# Binding the strand and helix face of a Post-SET domain-containing protein

The surface covered by the binder joins two kinds of structure: β-strands that offer backbone hydrogen bonds, and a neighbouring helix bearing charged and aromatic side chains. It belongs to a Post-SET domain-containing protein from Flavobacteriales, and the sequence used may represent a single domain.

Target sequence: MDKPLDTFYLELVVTACQMREDNIWMQGDLEIRFNTEKPYADSDIINTEEFYNSIYSDGEFEIFSCCCGVPECSGWIKGIKVSHIDNKYIKWINLNTGKTWLFEKKRLEEGLKEIEEEVENYKKFFKEKGIDYVGYGY

The starting design is a 91-residue minibinder that meets this surface through its third strand and second helix.

Starting sequence: GVELKMKIKGFVIVVEIIWDNDDDKPLILTLKPSKDDDKFDEDDEKDKKKIKKFEKKAKKIVKKFKKSDKSKEGIRKLKRKLAEAQIEFLQ

The predicted pose of the binder on its target:
Amino acid sequence: MDKPLDTFYLELVVTACQMREDNIWMQGDLEIRFNTEKPYADSDIINTEEFYNSIYSDGEFEIFSCCCGVPECSGWIKGIKVSHIDNKYIKWINLNTGKTWLFEKKRLEEGLKEIEEEVENYKKFFKEKGIDYVGYGY
Amino acid sequence: GVELKMKIKGFVIVVEIIWDNDDDKPLILTLKPSKDDDKFDEDDEKDKKKIKKFEKKAKKIVKKFKKSDKSKEGIRKLKRKLAEAQIEFLQ
Repeated sequence: MDKPLDTFYLELVVTACQMREDNIWMQGDLEIRFNTEKPYADSDIINTEEFYNSIYSDGEFEIFSCCCGVPECSGWIKGIKVSHIDNKYIKWINLNTGKTWLFEKKRLEEGLKEIEEEVENYKKFFKEKGIDYVGYGY
Repeated sequence: GVELKMKIKGFVIVVEIIWDNDDDKPLILTLKPSKDDDKFDEDDEKDKKKIKKFEKKAKKIVKKFKKSDKSKEGIRKLKRKLAEAQIEFLQ
């Protein structure tokens, strides 16, 4: 009896940031959602290197962490256990809570491809306006 | 369908666009003109005017998107226009 598939969604969120009147930049950050909901708090950080490594191999990856970077500060003491099934599905287990997701690898691959194109389009568009893009894909 | 919600949380403006599709993949766009230098005050009439101007522009952009074919290129244009509106809000 198979677990029902969860819907995986990956998005690039672009935010206009200002330090001073003459210091404006655009910042891109990844968001991950299962079944329309983020599996992490708004203050948590996605480690893109760990996330990328999880696409290519089974293992435990520190995909999410709290913004302070200290394990005692958050519930992300343990990582996400990632398993690849038949080159079609990916299973994530949050080792801190036992929460489990099963989703199509295709959704992740398509999402990443679209985001990489989106980043390049943003870089070009804002460069024409004299505004730096930073964050994901910088 | 597509729905515009304006949420103002201090210096963060969040716009959620709820995409009604059959595969339960929402399109959520978050606009966060992040400003942490004490220039922005929701009780100030000048800041209220800026927020109202942004809301009007964002609603217009979303309205045009609702009339589109919601293609991949259309979604990219929506995001670009909303990002541009964020820059205008900060200036």

Structures and outcomes alike are computed, so a prediction rather than a laboratory measurement settles every comparison. Each candidate is made from the best design so far and compared with it.

## T30E, P33H and K35S

These three changes in the binder's third strand leave predicted binding about the same, and none is kept. Glu30 grazes target Val13 and Val14, where threonine grazed Val13 and Glu31. Position 33 trades faint contact with target Thr15 and Ala16 for Gln18, which position 35 brushes before and after. One set of marginal contacts seems to replace another.

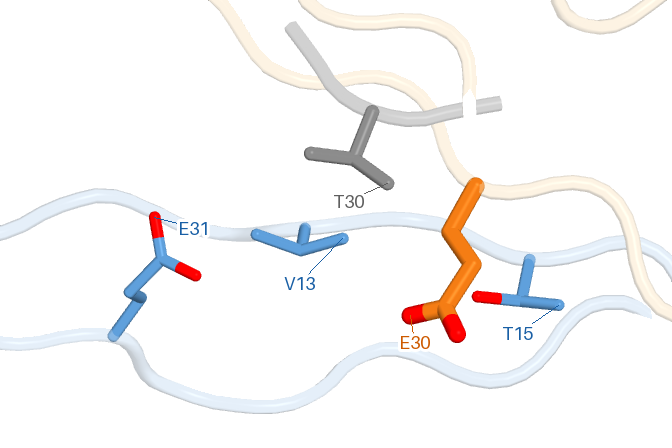
T30E beside target Val13, Thr15 and Glu31, with the old side chain gray, the new one orange and target residues blue. Only one of the repeated predictions is pictured each time, with dashes for its possible hydrogen bonds; the text counts only contacts that most of the models share.

## Q86F

With Q86F, predicted affinity falls. Gln86, in the binder's second helix, hydrogen-bonds to the backbone of target Val14 and Ala16 and rests against Thr15 and Ala16. The phenylalanine variant cannot be placed reliably on the target, plausibly because a bulky, nonpolar ring cannot supply those bonds. Glutamine stays.

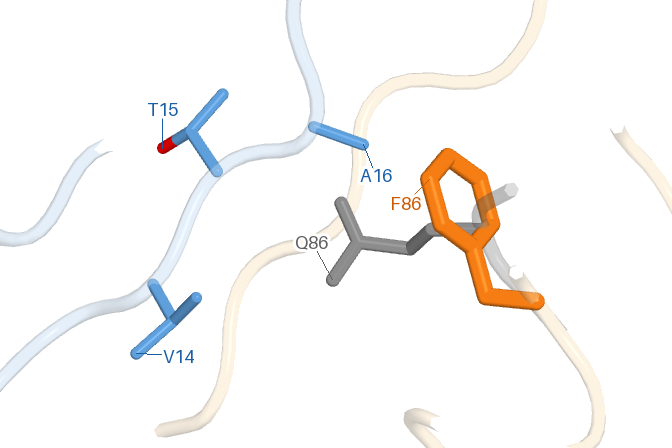
Q86F with target Val14, Thr15 and Ala16.

## I87R, L90F and Q91L

Predicted binding is weaker after these changes at the binder's C-terminus, and they are dropped. Originally, Ile87 lies against target Met26, Phe126 and Ile131, Leu90 against Ala16, Cys17 and Gln18, and Gln91 against Ile24. The new arrangement is uncertain. A charged arginine probably suits the hydrophobic patch poorly, but its effect cannot be separated from the other two.

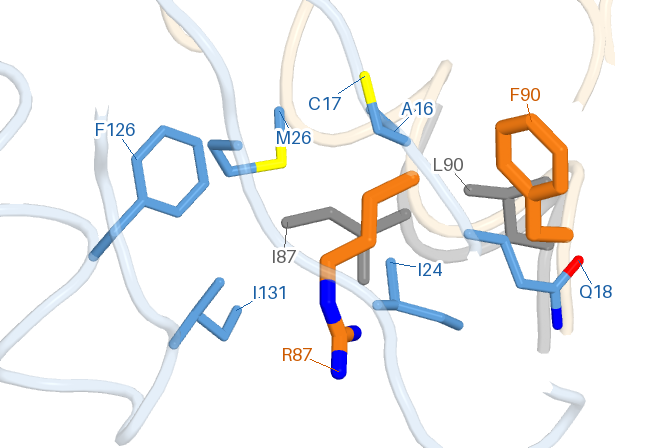
I87R and L90F among target Ala16, Cys17, Gln18, Ile24, Met26, Phe126 and Ile131.

## L31F, K32H and S34V

Together these changes in the third strand raise predicted affinity, giving a new best design so far. The contacts do not explain the gain. Binder Ser34 had a backbone hydrogen bond with target Gln18, and Lys32 brushed target Thr15, whereas none of the three new residues contacts the target consistently in this candidate.

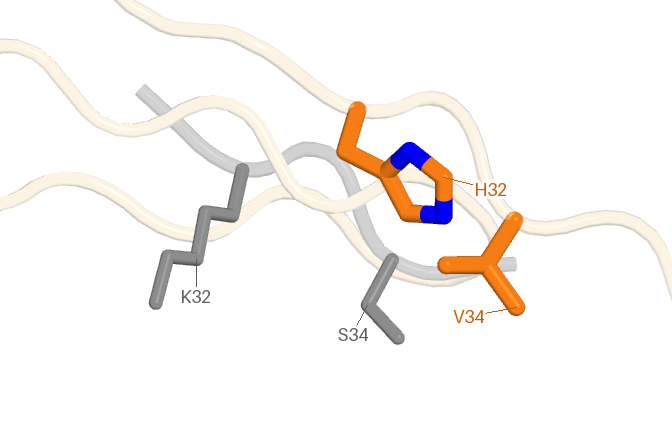
S34V and K32H, with the old binder laid onto the new pose.

## A83Y

A83Y weakens predicted binding and is set aside. Ala83, in the binder's second helix, sits against target Phe126. Tyrosine also reaches target Val14, Met26 and Tyr122, and hydrogen-bonds to the last, but binder Gln86 loses its bond to the Val14 backbone. The large ring may gain its contacts at the expense of its neighbour's fit.

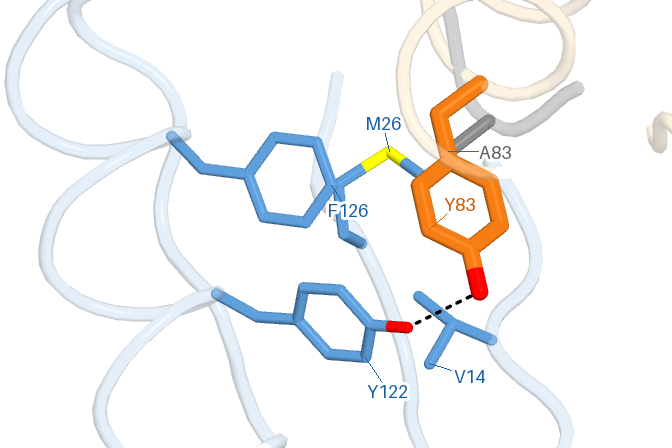
A83Y among target Val14, Met26, Tyr122 and Phe126.

## P33I

Predicted binding is stronger with P33I, which is carried forward. Binder Pro33 has no lasting target contact at this stage, and isoleucine only skims target Thr15 and Ala16. Elsewhere, binder Leu27 meets target Tyr9, binder Lys25 meets the like-charged target Arg107, and binder Gln86 loses its bond to target Ala16. The benefit may be conformational: proline lacks a backbone NH and disrupts strands, whereas β-branched isoleucine favors them.

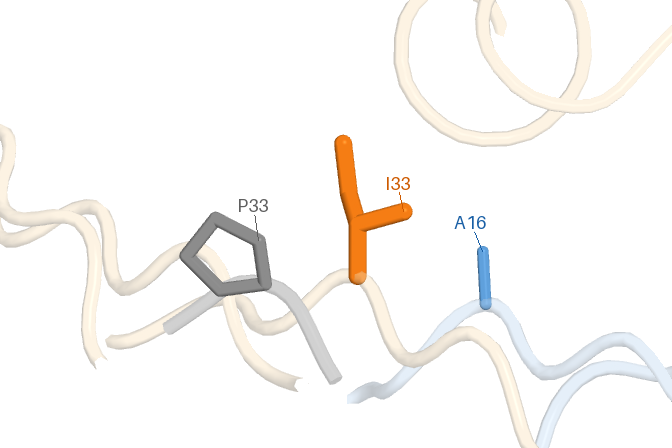
P33I near target Ala16, with the old binder laid onto the new pose.

## K79L

Predicted affinity falls sharply with K79L. Lys79, in the binder's second helix, lies against target Glu118 and forms a salt bridge with it. Leucine offers no positive charge, and the candidate finds no dependable position on the target. This suggests that the charge pair anchors the helix. Lysine is retained.

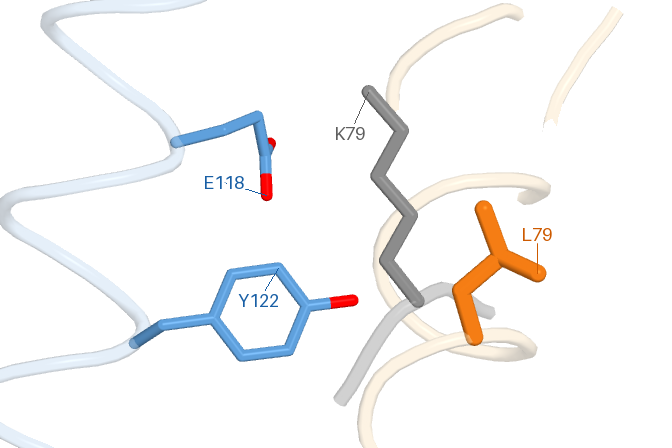
K79L beside target Glu118 and Tyr122.

## L90M

L90M makes no appreciable difference to predicted binding, so leucine remains. Both binder residues cover target Ala16, Cys17, Gln18 and Ile24 and hydrogen-bond to Gln18 through their backbone. Although some contacts shift elsewhere, this site appears to accept either hydrophobic side chain, the two being similar in size.

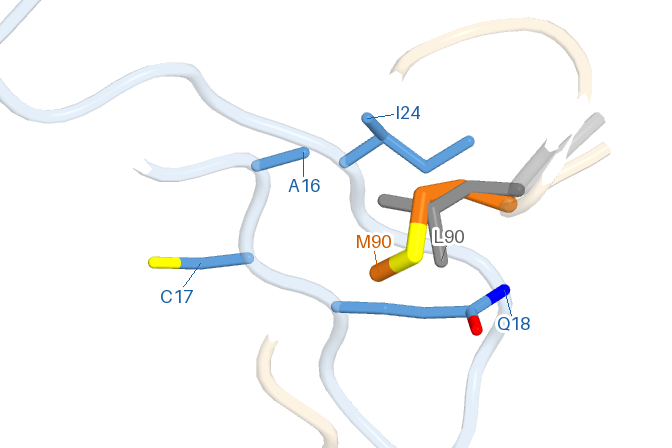
L90M with target Ala16, Cys17, Gln18 and Ile24.

## D23M, F31M and Q86R

This combination makes predicted binding far weaker and is discarded. Beforehand, binder Asp23 has no regular target contact, Phe31 grazes target Val14 and Tyr122, and Gln86 bonds to the Val14 backbone. No reliable complex emerges afterwards. Losing the glutamine is a plausible cause, given Q86F, but the other changes may contribute.

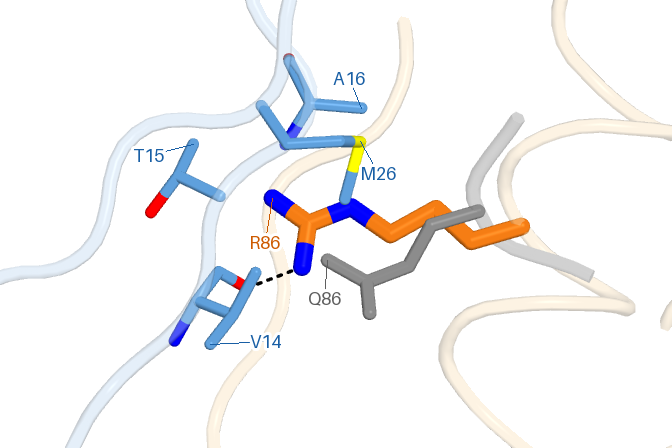
Q86R with target Val14, Thr15, Ala16 and Met26.

## E16Y, T30I and Q91W

A large fall in predicted affinity follows these three changes, and none is kept. Glu16, in the binder's second strand, had formed a salt bridge with target Arg33. Binder Thr30 had bonded to target Glu11 through both backbone and side chain, while Gln91 made only glancing contact. The candidate's placement is uncertain. Removing the charge and the hydroxyl could both be costly, as could adding tryptophan's bulk.

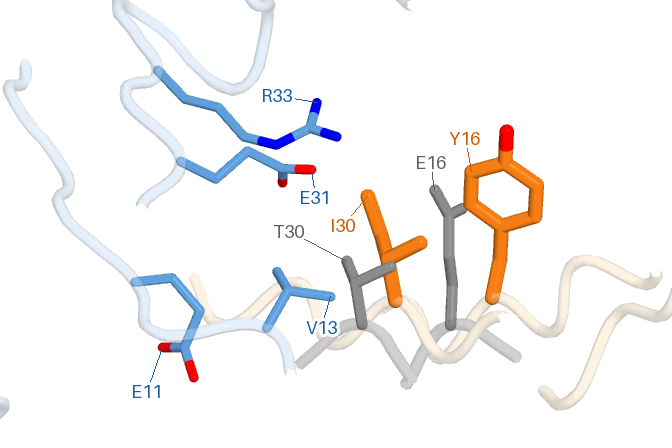
T30I and E16Y with target Glu11, Val13, Glu31 and Arg33.

## D36V

D36V strengthens predicted binding and joins the best design so far. In the binder loop after the third strand, valine preserves aspartate's backbone bond with target Gln18 and its contact with Met19, and adds packing against Gln18 and Trp25. Binder Asp37 now touches target Met19 and bonds to the Arg20 backbone. A nonpolar side chain probably suits the methionine and tryptophan better than a carboxylate does.

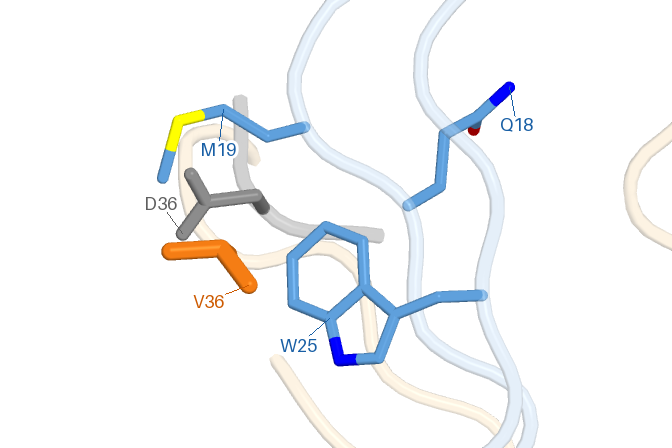
D36V beside target Gln18, Met19 and Trp25.

## I28F

With I28F, predicted binding is weaker, and the candidate is not kept. In the binder's third strand, both residues make a backbone bond to target Tyr9 and rest on Arg33 and Thr36. Phenylalanine adds packing against Tyr9, but the salt bridge between binder Lys9 and target Asp42 disappears, a loss that may outweigh the gain.

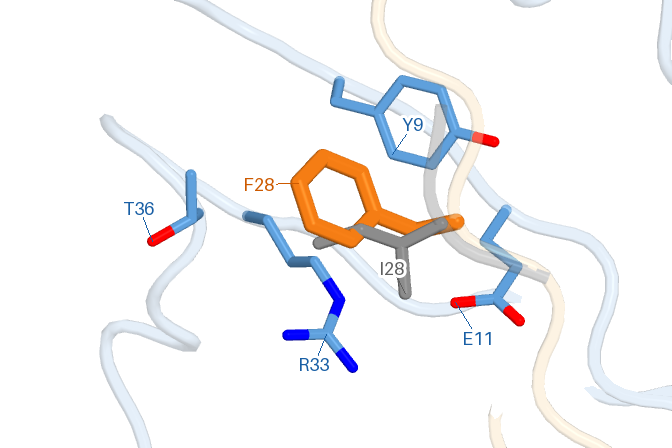
I28F with target Tyr9, Glu11, Arg33 and Thr36.

## A83V

Predicted affinity holds roughly level with A83V, so alanine stays. Valine keeps the contact with target Phe126 and adds Val14 and Tyr122. Binder Arg76 gains a salt bridge to target Glu114, while binder Lys9 and Glu84 lose theirs to target Asp42 and Lys129. As with tyrosine, extra contact here coincides with losses elsewhere, although the smaller valine seems tolerable.

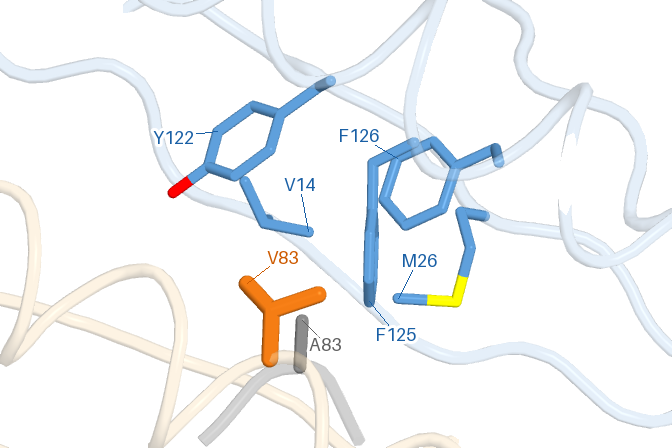
A83V among target Val14, Met26, Tyr122, Phe125 and Phe126.

## I61A

I61A leaves predicted binding essentially unchanged and is not adopted. The position lies in the binder's first helix, where neither side chain engages the target, which probably explains the indifference.

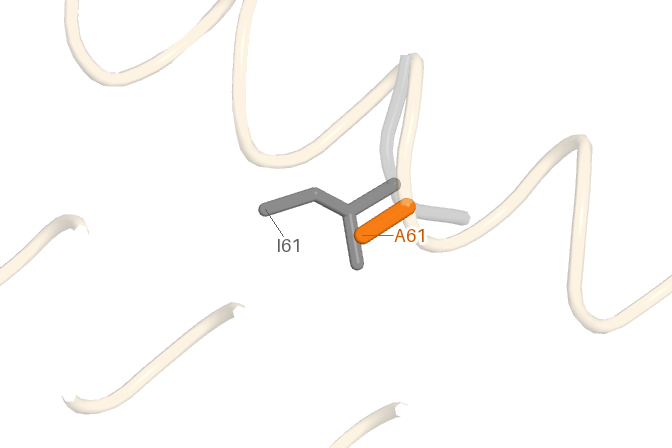
I61A in the binder.

## L27V, I28F and E84D

Predicted affinity rises with these three changes, and all are carried forward. Binder Val27 touches target Tyr9 more lightly than leucine did, while Phe28 gains packing against it. In the second helix, Asp84 keeps the salt bridge to target Lys129 but gives up glutamate's packing against Phe125 and Lys129, and binder Ile87 now reaches Lys129.

Because I28F alone lowers predicted affinity, its companions must matter. The smaller Val27 might leave room for the ring, and this time binder Lys9 keeps its salt bridge, but neither companion is tested separately.

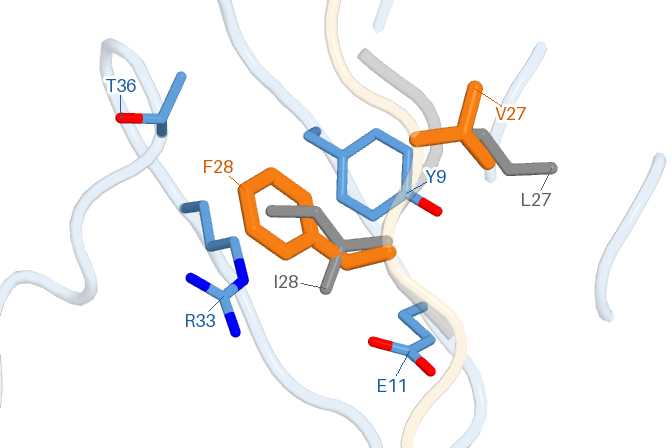
I28F and L27V with target Tyr9, Glu11, Arg33 and Thr36.

## F31L, V36D and D84E

Predicted binding becomes much weaker with this set, which is rejected. Binder Leu31 lacks phenylalanine's light contacts with target Val13, Val14 and Tyr122, while Glu84 maintains the bridge to target Lys129. Asp36 loses valine's hold on target Gln18, Met19 and Trp25, and binder Asp37 and Lys9 lose their partners too. Release of the loop is a likely contributor, consistent with D36V, though it is not isolated here.

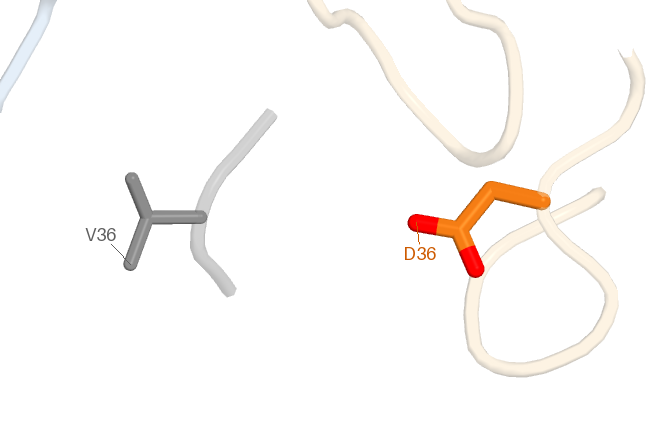
V36D, with the old binder laid onto the new pose.

## The design with L27V, I28F, L31F, K32H, P33I, S34V, D36V and E84D

The best design overall carries these eight changes, and its predicted binding is far stronger than that of the starting design.

Final sequence: GVELKMKIKGFVIVVEIIWDNDDDKPVFLTFHIVKVDDKFDEDDEKDKKKIKKFEKKAKKIVKKFKKSDKSKEGIRKLKRKLADAQIEFLQ

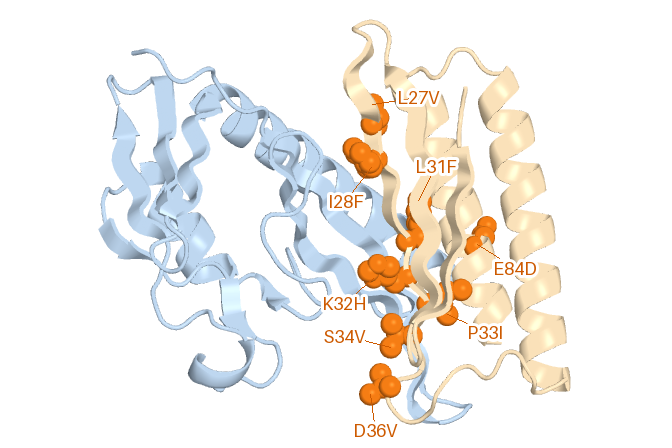
The final complex, with the target pale blue, the binder pale orange and side chains that differ from the start as orange spheres.

In this confidently modelled complex, binder Phe28, Thr30, His32, Val34 and Val36 make backbone hydrogen bonds along the target from Tyr9 to Gln18. The predictions favor a binder strand that can sustain this pairing, with isoleucine rather than proline at 33 and nonpolar valine rather than aspartate at 36. Phenylalanine at 28 is favored only in company with Val27 and Asp84.

On the binder's helix, the predictions favor a positive lysine at 79 facing target Glu118, a small residue at 83, and glutamine at 86 to bond with the target backbone. The best design also keeps hydrophobic Ile87 and Leu90, with methionine tolerated at 90. Its Lys9, Glu16 and Asp84 pair with target Asp42, Arg33 and Lys129, respectively, though these pairs are not tested individually. The clearest things to avoid are removing the charge at 79 and placing an aromatic ring at 83 or 86.